Reading a nanobody interface with an mRNA interferase

The starting design is a nanobody that lies against the strands and neighbouring loops of its target, an mRNA interferase from Microbacteriaceae.

Target sequence: MHRGRIVLVEFDPARGAEQRTTRPAVVVSNHGANAAAECSAYGVITVVPLTGNVRQVRPYQVCVPAERSGRGRDSKAQAEQVRSISVARVVRGLGWLDAELSAALDEALQVHLPL

Starting nanobody: EVQLVESGGGLVQAGGSLRLSCAASGFTFSSYDMDWYRQAPGKQRVVVASIKSAGITPYSNSVKGRFTISRDNAKNTVYLQMNSLKPEDTAVYYCAALIYIPELDVYLLYWGQGTQVTVSS

Residues are numbered sequentially along each chain, without an antibody scheme. The nanobody's CDR3 runs beside target T21 to P24, pairing backbone to backbone with T22, while CDR1, CDR2 and the framework gather around target R92. Every structure and outcome here is a model's prediction, plausible but untested by experiment. Each step mutates the incumbent, the best nanobody so far.

Step 1. What does Y32N do in CDR1? Result: The prediction is essentially level, and the start remains the incumbent. Tyrosine rests against target R73, whereas asparagine finds no lasting partner. Other contacts rearrange, perhaps in compensation: binder D33 gains a salt bridge to target R92 as binder S50 loses its hydrogen bond there.

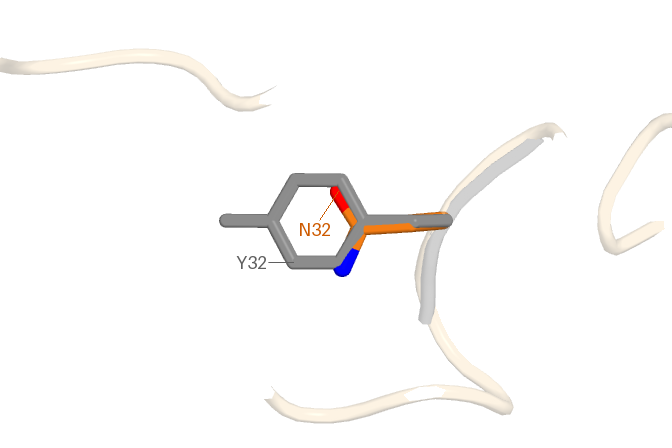
Y32N, with the old binder laid onto the new pose, the old side chain gray and the new orange; target residues, blue in close-ups, are too distant to appear. Throughout, dashed lines are the polar contacts of just the one model drawn; only those that persist from model to model count as bonds in the text.

Step 2. How does S53V fare in CDR2? Result: It roughly ties in silico and is not kept. Serine grazes target G72 and valine settles against it, but the added contact seems to be worth little.

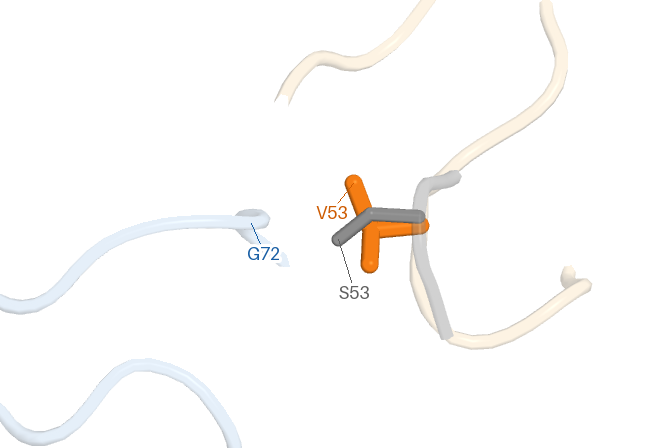
S53V beside target G72.

Step 3. What follows from K52N, also in CDR2? Result: A large predicted gain makes this the incumbent. Lysine hydrogen-bonds to the backbone of target G70 and L94, but holds its positive charge near target R92. Asparagine only brushes G70, while binder D33 gains salt bridges to target R71 and R92. Relief of repulsion probably outweighs the lost hydrogen bonds.

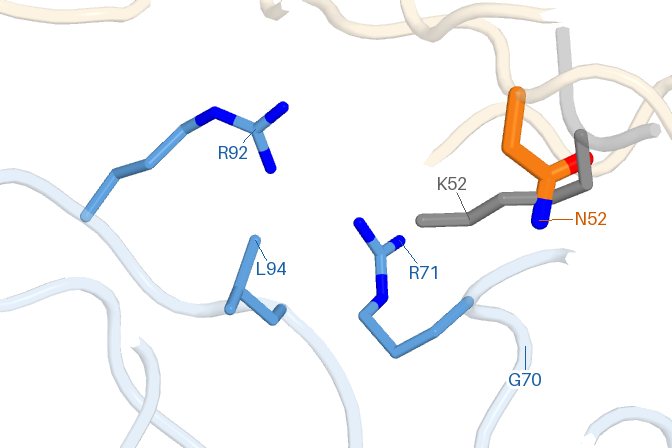
K52N among target G70, R71, R92 and L94.

Step 4. What happens with L98Y in CDR3? Result: It comes out far behind in the prediction. Leucine sits against target L8; with tyrosine, the nanobody cannot be placed reliably. The larger, polar-tipped ring may not fit this hydrophobic spot.

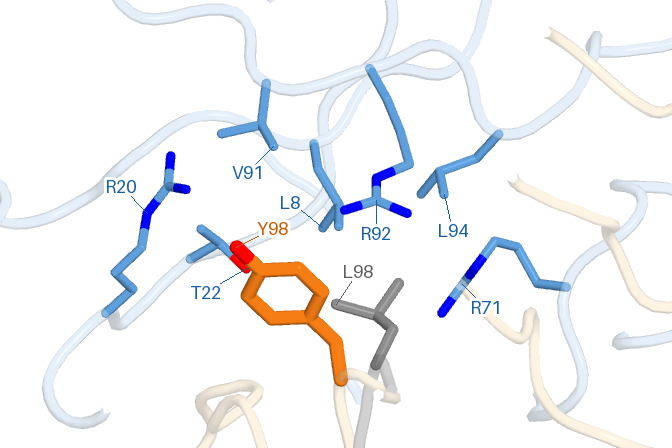
L98Y with target residues including L8, T22 and L94.

Step 5. How does CDR1 respond to D35N? Result: The mutation is predicted to weaken binding greatly. Aspartate lies against target R92 and forms a salt bridge with it, while the asparagine variant has no dependable pose. Their similar sizes point to the lost charge as the cause.

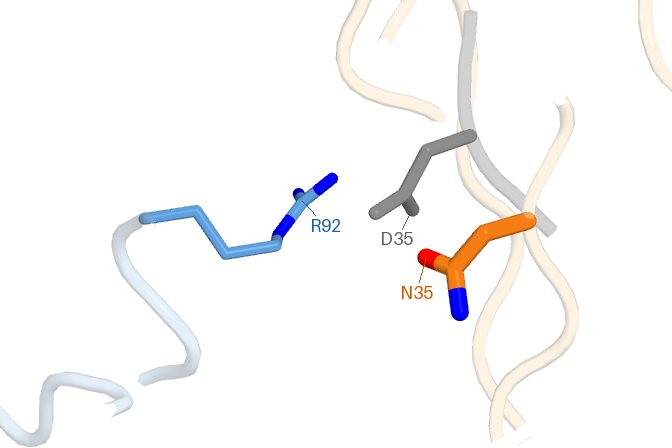
D35N beside target R92.

Step 6. Where does D105E, in CDR3, leave the design? Result: It underperforms badly in silico. Aspartate nestles against target T51 and hydrogen-bonds to both it and the backbone of target G52. Glutamate retains only the T51 hydrogen bond, suggesting that its extra length spoils a close fit.

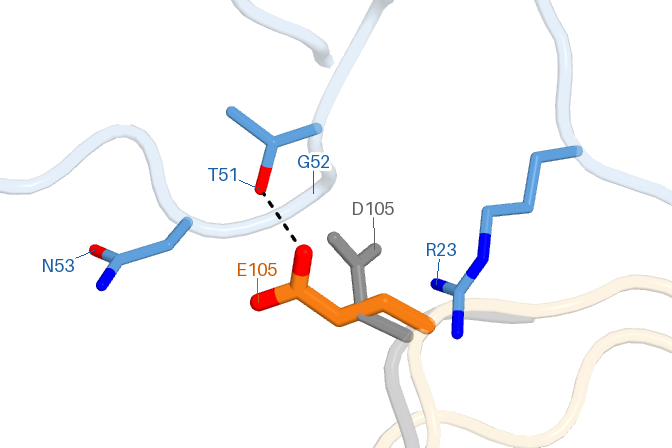
D105E near target R23, T51, G52 and N53.

Step 7. What does N52L bring to CDR2? Result: A predicted loss, so asparagine stays. Leucine presses against target G70, which asparagine merely skims. Neither carries lysine's charge, so among neutral residues a small polar one may better suit these arginine-rich surroundings.

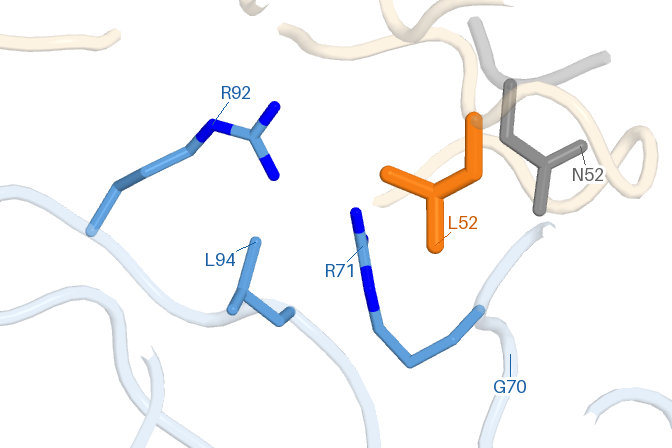
N52L among target G70, R71, R92 and L94.

Step 8. What about D35E in CDR1? Result: The prediction puts it far behind. Glutamate keeps the charge that aspartate offers target R92, yet no trustworthy pose emerges. Together with D35N, this suggests that the salt bridge depends on reach as well as charge.

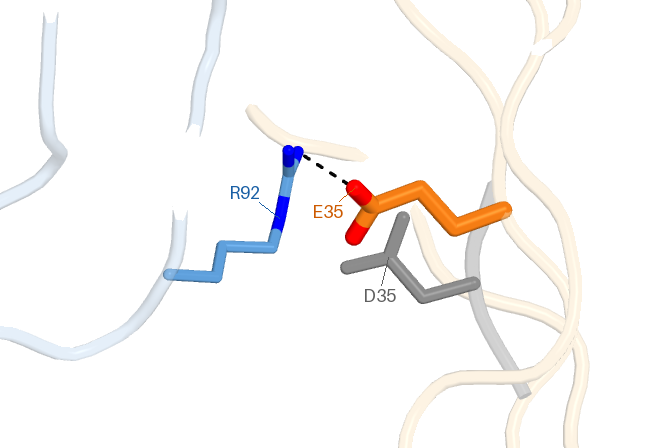
D35E beside target R92.

Step 9. How does Y110H compare, late in CDR3? Result: The predicted loss is large. Tyrosine leans on target Q19, which histidine hardly reaches. The smaller ring probably offers too little packing surface, though that alone hardly explains the size of the drop.

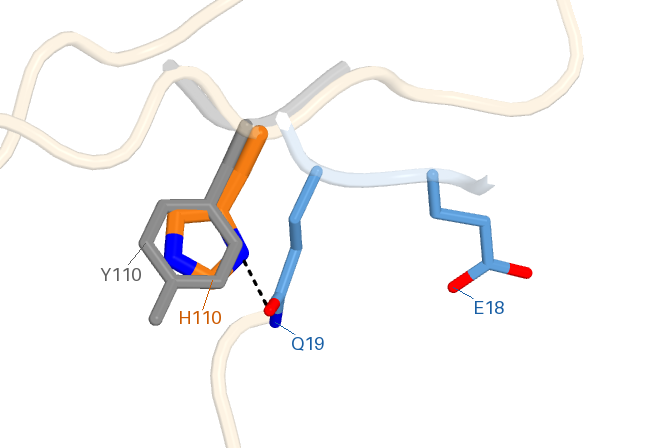
Y110H near target E18 and Q19.

Step 10. What comes of L98Q in CDR3? Result: It underperforms severely in silico. Leucine's contact with target L8 gives way to an uncertain placement of the whole nanobody. A polar amide is probably a poor partner for that hydrocarbon side chain.

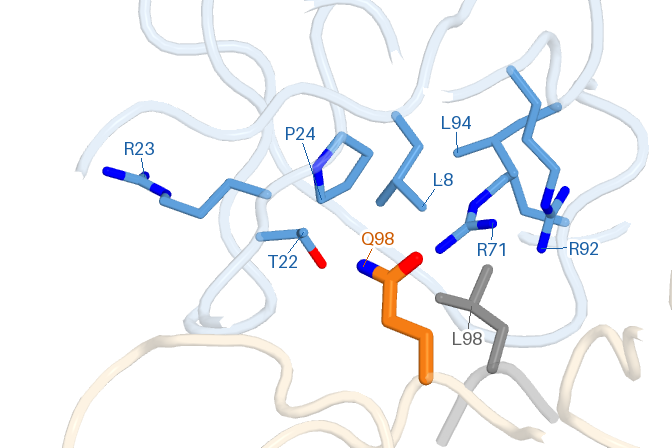
L98Q with target residues including L8, P24 and L94.

Step 11. And L98I at the same position? Result: It comes out behind in the prediction, though by less than tyrosine or glutamine. Isoleucine still meets target L8, but binder D35 loses its packing against target R92, and binder W111 its backbone hydrogen bond to target E18. Branching nearer the backbone may disturb how the nanobody sits.

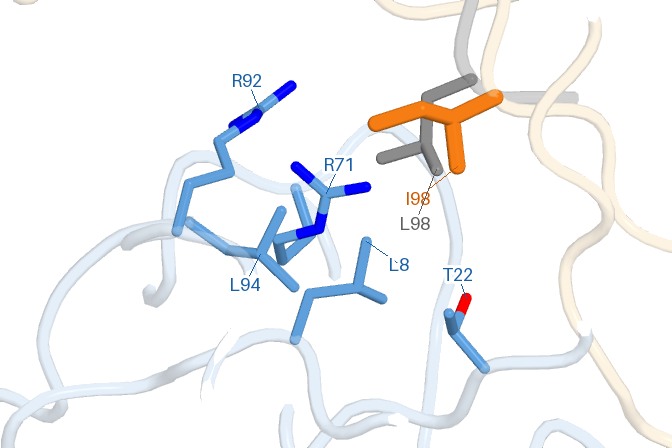
L98I with target residues including L8, T22 and R92.

Step 12. What is the effect of L104R in CDR3? Result: It outperforms the incumbent in silico and replaces it. Leucine grazes target R23; arginine has only glancing contact with target T21 and R23, and binder W111 loses its backbone bond to target E18. These contacts do not explain the gain.

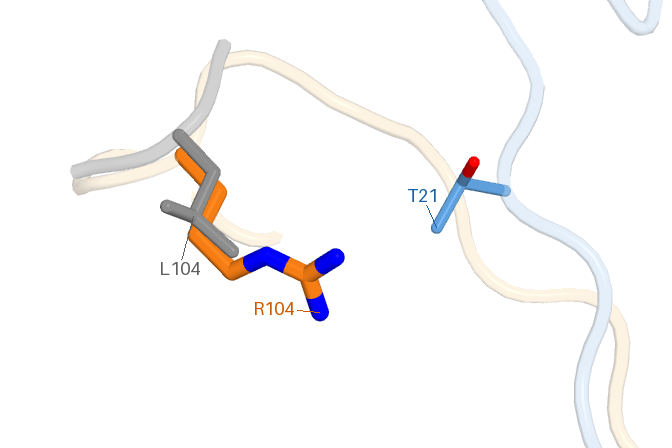
L104R beside target T21.

Step 13. How does CDR3 take Y110Q? Result: Binding is predicted to weaken. Glutamine gives up tyrosine's packing against target Q19 and holds no steady contact. The nanobody shifts, bringing binder Y32 onto target R73 but breaking the salt bridge from binder D33 to target R92. As with histidine, tyrosine's broad ring seems to be missed.

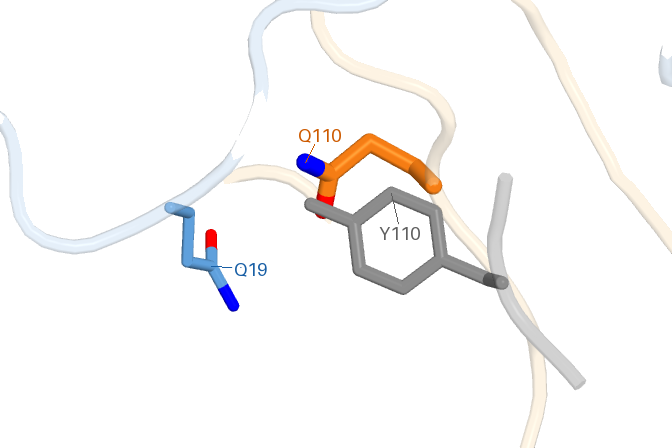
Y110Q beside target Q19.

Step 14. What does the neighbouring mutation L109D do? Result: It brings a predicted loss. Leucine lightly touches target R20 and V91; aspartate meets target L8 and forms a salt bridge with R92. The pose moves, however, and binder D33, D35 and V47 each lose an interaction with that arginine. The new bridge apparently competes with a better arrangement.

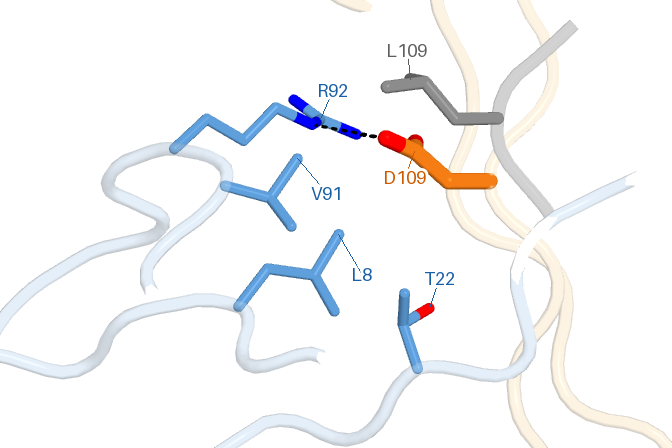
L109D among target L8, T22, V91 and R92.

Step 15. What happens when CDR3 carries Y107N? Result: The design falls far behind in the prediction. Tyrosine covers target P24 while its backbone hydrogen-bonds to target T22; with asparagine, the model finds no convincing pose. Asparagine has the same backbone groups, so the ring probably helps hold them in register.

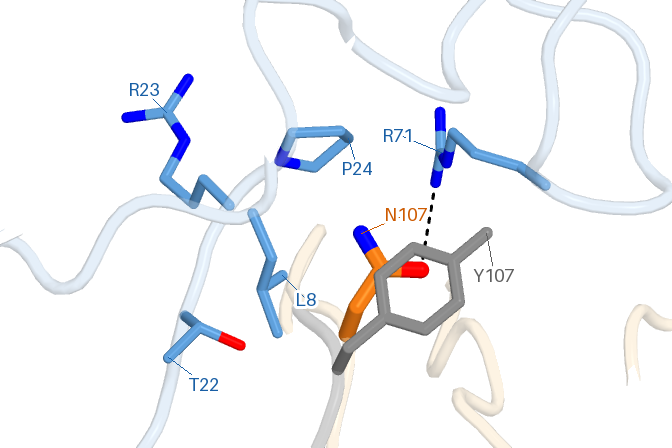
Y107N with target residues including T22, R23 and P24.

Step 16. How does P58D play out in CDR2? Result: It is predicted to strengthen binding and becomes the incumbent. Proline has no consistent target partner, whereas aspartate forms a salt bridge with target R5. The gain likely comes from engaging another arginine without displacing existing contacts.

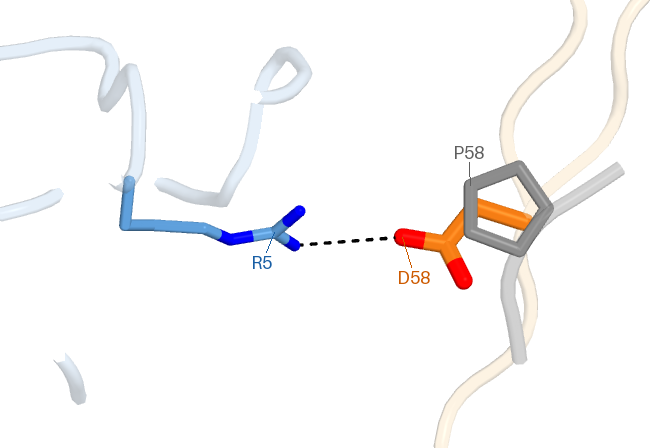
P58D beside target R5.

The best design overall carries K52N, L104R and P58D. It far outperforms the start in silico, and its interface is modelled with confidence.

Final nanobody: EVQLVESGGGLVQAGGSLRLSCAASGFTFSSYDMDWYRQAPGKQRVVVASINSAGITDYSNSVKGRFTISRDNAKNTVYLQMNSLKPEDTAVYYCAALIYIPERDVYLLYWGQGTQVTVSS

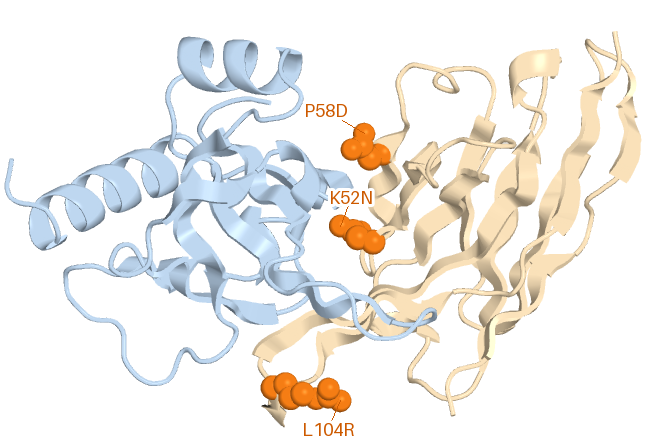
The whole final complex, target pale blue and binder pale orange, with side chains that differ from the start as orange spheres.

What does this target want from a binder? The predictions favor well-placed acids facing its arginines: binder D33 at target R71 and R92, binder D35 at R92, and binder D58 at R5. At binder position 52, they prefer small, neutral asparagine to lysine or leucine.

Along CDR3, they favor close fit: leucine at 98 against target L8, a short acid at 105 against target T51 and G52, tyrosine at 107 along target T22 and P24, and tyrosine at 110 against target Q19. Arginine is preferred to leucine at 104, for unclear reasons.

The predictions argue against putting positive charge beside target R92, or adding an acid at binder position 109 that unsettles its existing partners. They also disfavor neutralizing binder D35, lengthening D35 or D105, reshaping L98, and swapping Y107 or Y110 for smaller polar residues.